Variants of an antibody Fv against NIF3

The starting design was an antibody Fv set against helices and neighbouring loops of NGG1p interacting factor NIF3.

Target sequence: MGKLVKIVVFVPKTHTDVVRQAMGDAGAGKIGNYSHCSFSIDGFGRYKPTESAKLFIGEVGKFEEVAEERVEYVCDRDKAKMVIAAIKKVHPYEEVAFDIYPLLSEEEL

Starting design: VH: QVQLVQSGAEVKKPGASVKVSCKASGYTFTDYWMNWVRQAPGQGLEWMGEIHLEFGLTLYDEKFQGRVTMTRDTSISTAYMELSRLRSDDTAVYYCAREGPLKLQDEFYWGQGTTVTVSS VL: DIQMTQSPSFLSASVGDRVTITCRASQSIHGGLAWYQQKPEKAPKRLIYKASYLASGVPSRFSGSGSGTEFTLTISSLQPEDFATYYCQQDYNLPYTFGQGTKLEIK

Co-folded model of the target and the binder:
């Protein structure tokens, strides 16, 4: 089992700074003598809220396009749950879009 | 039923520390955030910070950074707030308050409060 | 820090009146606002969350509205048990600040 994961979260522009900070404060992005090491790309989130959604942005039944950042951090696998808890605390959406990718180390090659 | 029971009143001298406990019953002590909020006599509410009860992750108001430490002991369902280097303006009622589930925040439970008096 | 300003600081009204308390944020908090009621020598009680959702067990005469920077708590027909101090709190960005409070007295 690899020791590192990549956590990717899609964040509306209103909350990119607070989510990025919270992830780093929870232990994501430790590389050598640096902390809070992350990468971001601007983009658009697209979705259609259903009847059951409690919305931060948009309308039920309407296709939405929202300016977002794809925020990425590498972190130790044993920190991932804590980082996800931090994301959920500060992220504005009811359901947070994030992915967790296992990573290979160079030593495993 | 959810109940939060806090430790009893404290009288402290300036420069001392105080540790207030908040024991929870009636729910699972995981996947929740416990807030600490204080209220000086005749004043409004002041948010101090919060702790994730499962992971111990803390978020503090910067005004208290360096003086406040929030911890928890999951084995006895108890959260703690310790405030050091007390000043007379730290005299207040200190509340713990459990936040409802992150997806649905329709419940918010408060302890009864702990009076801390800081006097010479 | 996001500053929360309530108005009025003090309000006197009669049973049966419609009462409105306002809360203004120093920057947009979208819908990240809660309202609390606190009676003397008691812990606060949450009334409204996410600006407009009524907390469980709270009478329907209470309602909340607003988004962005301007928010209101409305009591549609004031009852004697509504004598209390009311606080707003934003939960949008750390630190999660409270308004200064509005003391409501019944004539």

Binder residues are marked VH or VL and numbered sequentially along each chain; unmarked residues belong to the target. All structures, and all gains or losses in binding, were computed rather than measured.

Target K89 lay against VH W33 and formed salt bridges with VH E50 and VH E99. VH F55 and VH L57 covered a largely nonpolar helical patch around M82, while VL H30 and VL Y92 met the loops bearing T14, H15 and F56.

1. The VH E50Y + VH L104Q + VL Y92Q variant lost predicted binding strength against the starting design. It gave up a salt bridge to K89, a glancing contact with K54 and aromatic packing against H15 and F56. It could not be placed reliably, so its new contacts were unknown.

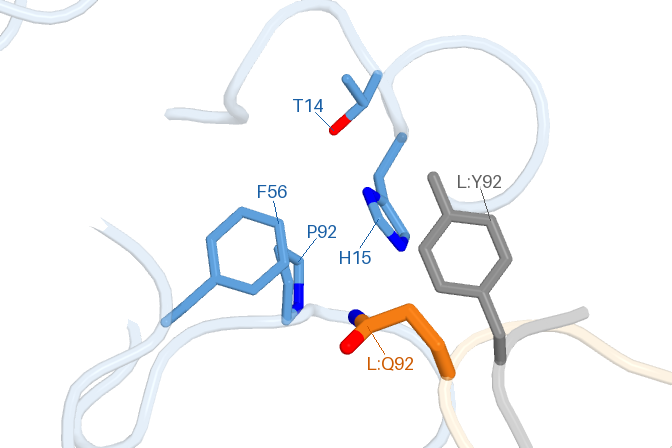
VL Y92Q near T14, H15, F56 and P92, with the old side chain gray, the new one orange and target residues blue. The close-ups each come from a single predicted structure, whose polar contacts are dashed; the discussion ignores those that don't recur across predictions.

2. VH L102E + VH K103L + VL Y92N was a weaker predicted binder than the start. VH L102 had rested against K88 and VL Y92 against H15 and F56, whereas VH K103 had no steady partner. Lost packing may have mattered, but no dependable model emerged to show it.

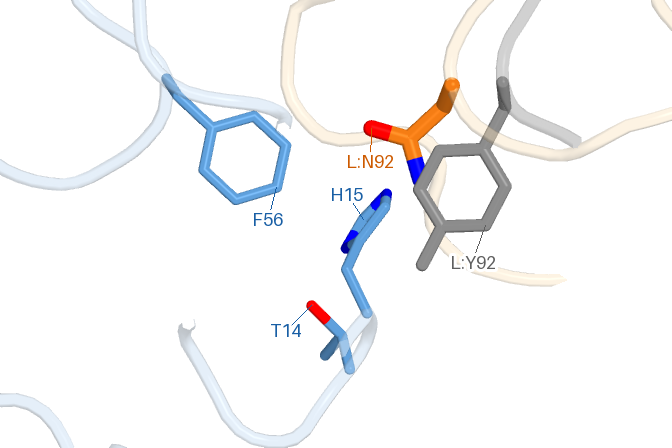
VL Y92N beside T14, H15 and F56.

3. The VL Y49W variant was expected to associate about as readily as the start. At this framework position, tyrosine had only grazed K54. The larger tryptophan lay against it without evident benefit and was not kept.

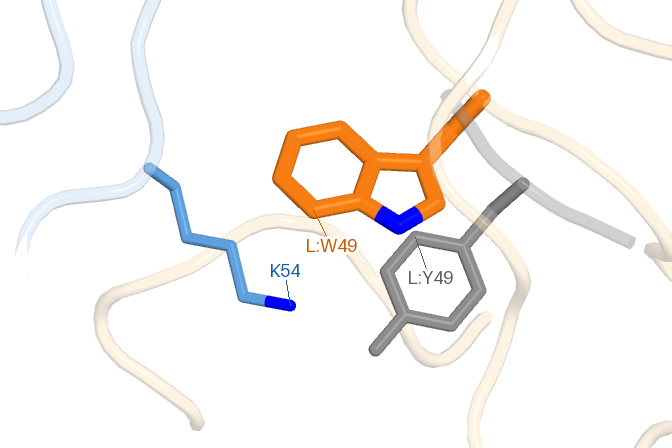
VL Y49W beside K54.

4. Weaker binding than the start was computed for VH W33Q + VH K103R + VH L104Y. Of the original residues, only VH W33 had made substantial contact, against K89. An aromatic face suits lysine's long side chain, so its removal was a plausible cause, although the variant's placement was uncertain.

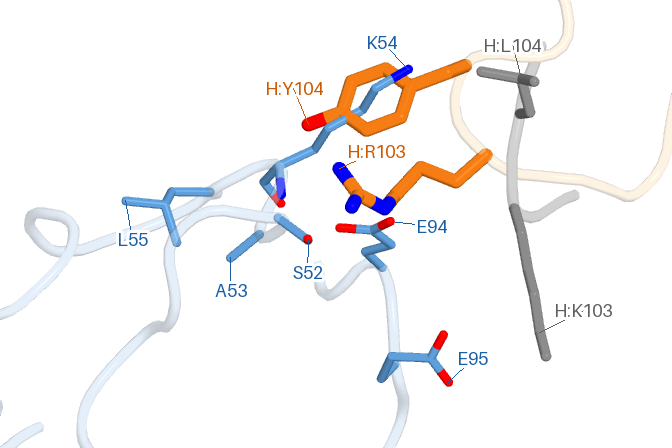
VH K103R + VH L104Y laid onto the earlier design's pose, near K54, L55, E94 and E95.

5. Given VL L94R, the binder was predicted to bind far better, and this became the best design so far. Leucine had made no steady contact; arginine lay near K89, a pairing of like charges that did not explain the gain. Changes elsewhere may have contributed: VH L59 now met D25 and VH K103 lay against K89, although VL H30 left F56.

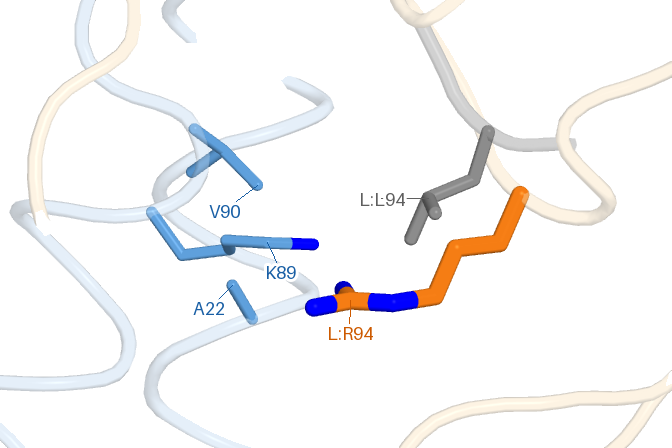
VL L94R with A22, K89 and V90.

6. The modelled interaction of the VH E50D variant lost strength against the best design so far. Aspartate preserved the salt bridge to K89, but VH L59 lost its contact with D25. The shorter acid may have reached the lysine at the expense of nearby packing.

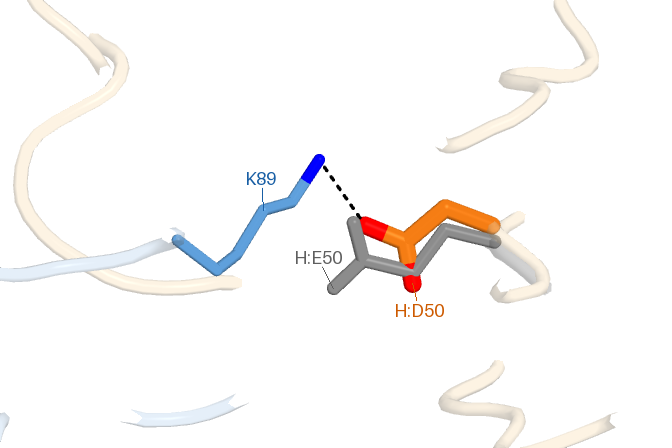
VH E50D beside K89.

7. As a variant of the best design so far, VH L57N + VH L59D + VL R94N was a weaker predicted binder. VH N57 kept M82 but lost A26, VH D59 no longer met D25, and VL N94 found no steady partner. Reduced nonpolar contact, repulsion between acids or removal of the arginine could each have contributed.

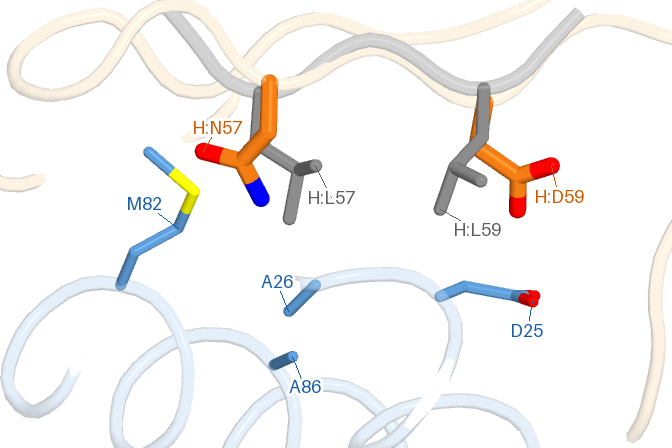
VH L57N + VH L59D with D25, A26, M82 and A86.

8. The VH K103V variant was expected to associate about as readily as the best design so far, and was not kept. Lysine had lain against K89 and V90, whereas valine only skimmed K88 through H91. Relief of repulsion from K89 may have offset the lost packing.

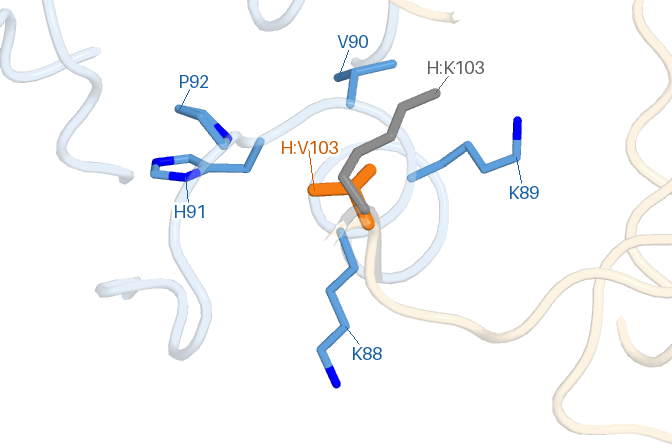
VH K103V with K88, K89, V90, H91 and P92.

9. Far weaker binding was computed for VL R94E than for the best design so far. An acid might have seemed a better neighbour for K89 than arginine, yet the variant had no reliable bound arrangement. Charge pairing with K89 alone evidently did not account for this position's preference.

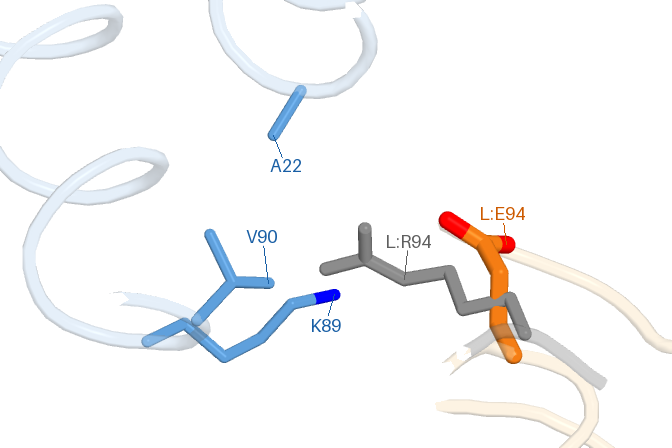
VL R94E with A22, K89 and V90.

10. Given VL Y92Q, the best design so far was predicted to bind worse. Tyrosine had hydrogen-bonded to the T14 backbone and covered H15 and V18. Glutamine touched and hydrogen-bonded to H15 alone, while VL N93 left V18 and VH L59 left D25. The new bond apparently could not replace the ring's reach and surface.

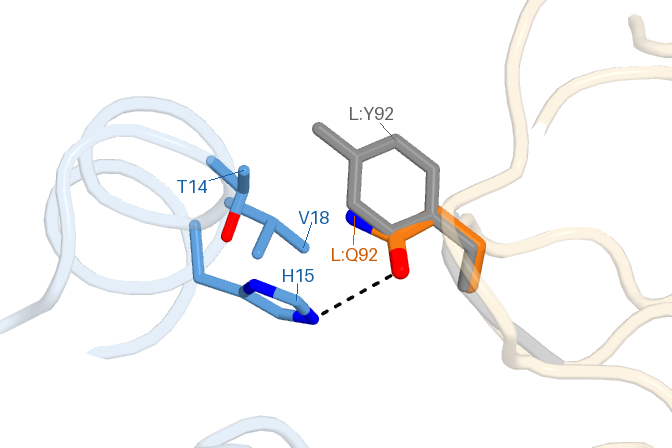
VL Y92Q with T14, H15 and V18.

11. The VH L57I + VL Y49Q + VL Y92L variant lost much predicted strength against the best design so far. VH L57 had covered A26 and M82, and the tyrosines had hydrogen-bonded to K54 and the T14 backbone, respectively. No trustworthy placement resulted, and the loss could not be assigned to one mutation.

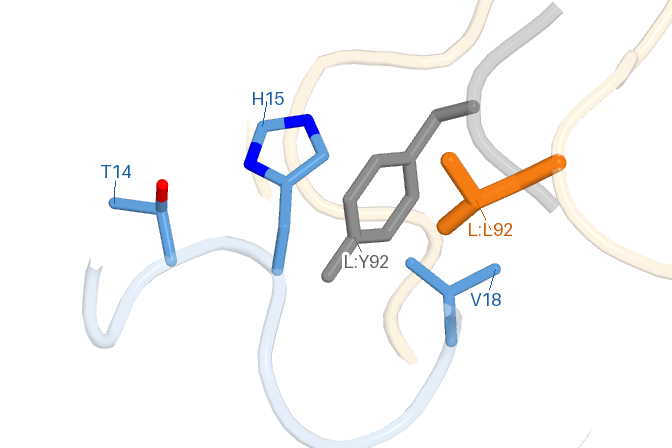
VL Y92L with T14, H15 and V18.

12. VH L102H was a stronger predicted binder and joined VL L94R in the best design so far. Both leucine and histidine rested against K88, so the contacts did not explain the gain. A more polar ring may have suited the charged surroundings.

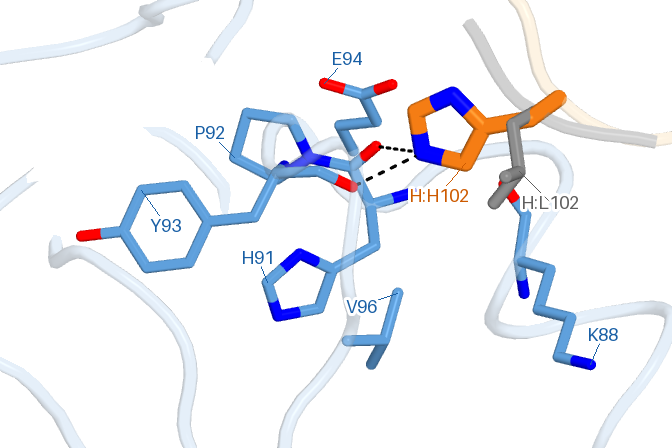
VH L102H with K88, H91, P92, Y93, E94 and V96.

13. The VH K103G + VL Y49A + VL Y96K variant was expected to associate far less readily than the best design so far. Glycine scarcely reached K89, alanine lost the hydrogen bond to K54, and the new lysine put positive charge near K89, which tyrosine had only brushed. VH L104 also lost its bond to K54 and its contact with E94. Lost bonds and repulsion may both have mattered.

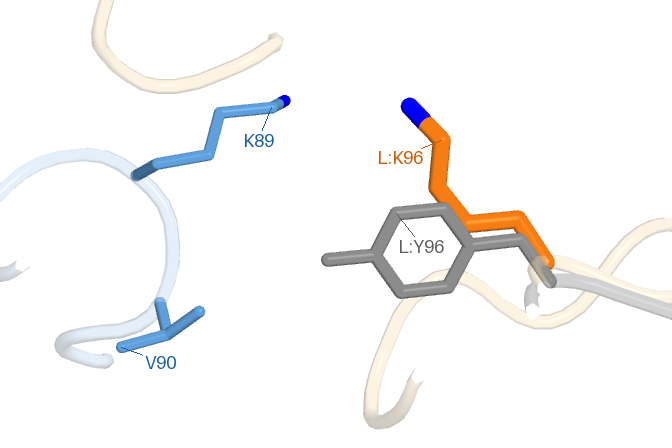
VL Y96K beside K89 and V90.

14. Essentially unaltered binding was computed for VL Y53F, and the best design so far kept its tyrosine. Phenylalanine still lay against K54 but lacked the hydroxyl that had bonded to the L55 backbone, suggesting that this bond contributed little.

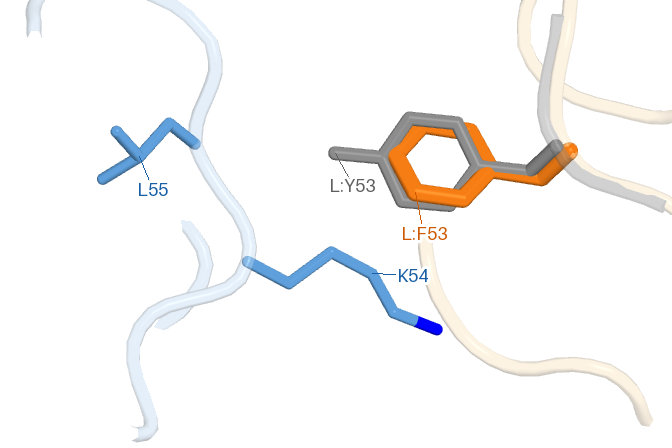
VL Y53F beside K54 and L55.

15. Given VH E99D + VH H102N + VH L104N, the best design so far was predicted to bind better, and all three mutations were kept. VH D99 preserved the salt bridge to K89, while VH N102 only grazed K88 and K89. VH N104 stayed against E94 and exchanged contact with K54 for a hydrogen bond to the Y93 backbone. The VH G100 backbone gained a bond to K89, although the VH E50 salt bridge was among the contacts lost. The new hydrogen bonds may have outweighed the losses, but no single mutation could be credited.

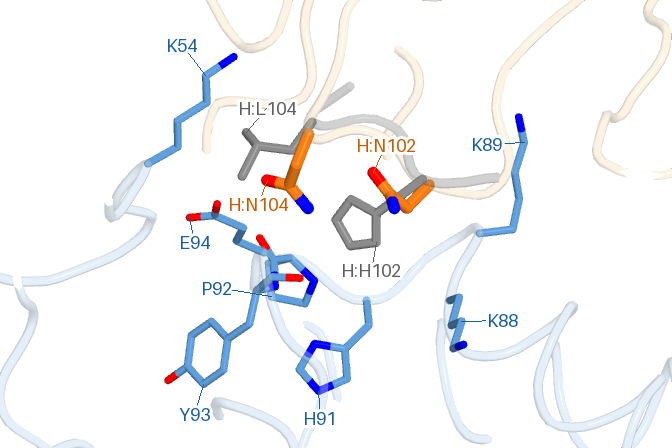
VH L104N + VH H102N with K54, K88, K89, Y93 and E94.

The best design overall carried VH E99D + VH L102N + VH L104N + VL L94R. Its interface was modelled with confidence, and it was predicted to bind far better than the start.

Final design: VH: QVQLVQSGAEVKKPGASVKVSCKASGYTFTDYWMNWVRQAPGQGLEWMGEIHLEFGLTLYDEKFQGRVTMTRDTSISTAYMELSRLRSDDTAVYYCARDGPNKNQDEFYWGQGTTVTVSS VL: DIQMTQSPSFLSASVGDRVTITCRASQSIHGGLAWYQQKPEKAPKRLIYKASYLASGVPSRFSGSGSGTEFTLTISSLQPEDFATYYCQQDYNRPYTFGQGTKLEIK

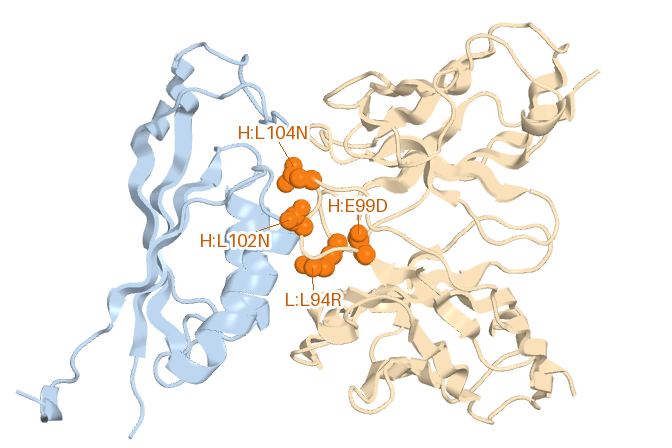
The final complex, with the target pale blue, the binder pale orange and side chains that differ from the start as orange spheres.

The predictions favored a binder that surrounded K89 with an aromatic face at VH 33, an acid at VH 99 and backbone hydrogen bonds from VH G100 and VH P101. Nonpolar VH F55, VH L57 and VH L59 covered the helices, VL Y92 spanned T14, H15 and V18, and aromatic residues at VL 49 and VL 53 met K54. Arginine at VL 94 gave the largest predicted gain from one mutation. Histidine was favored over leucine at VH 102, and asparagines there and at VH 104 were favored together with VH D99.

The predictions disfavored an acid at VL 94, glutamine at VL 92 and a shorter acid at VH 50. They also disfavored combinations that removed VH W33, made VH 57 and VH 59 polar, or placed lysine at VL 96.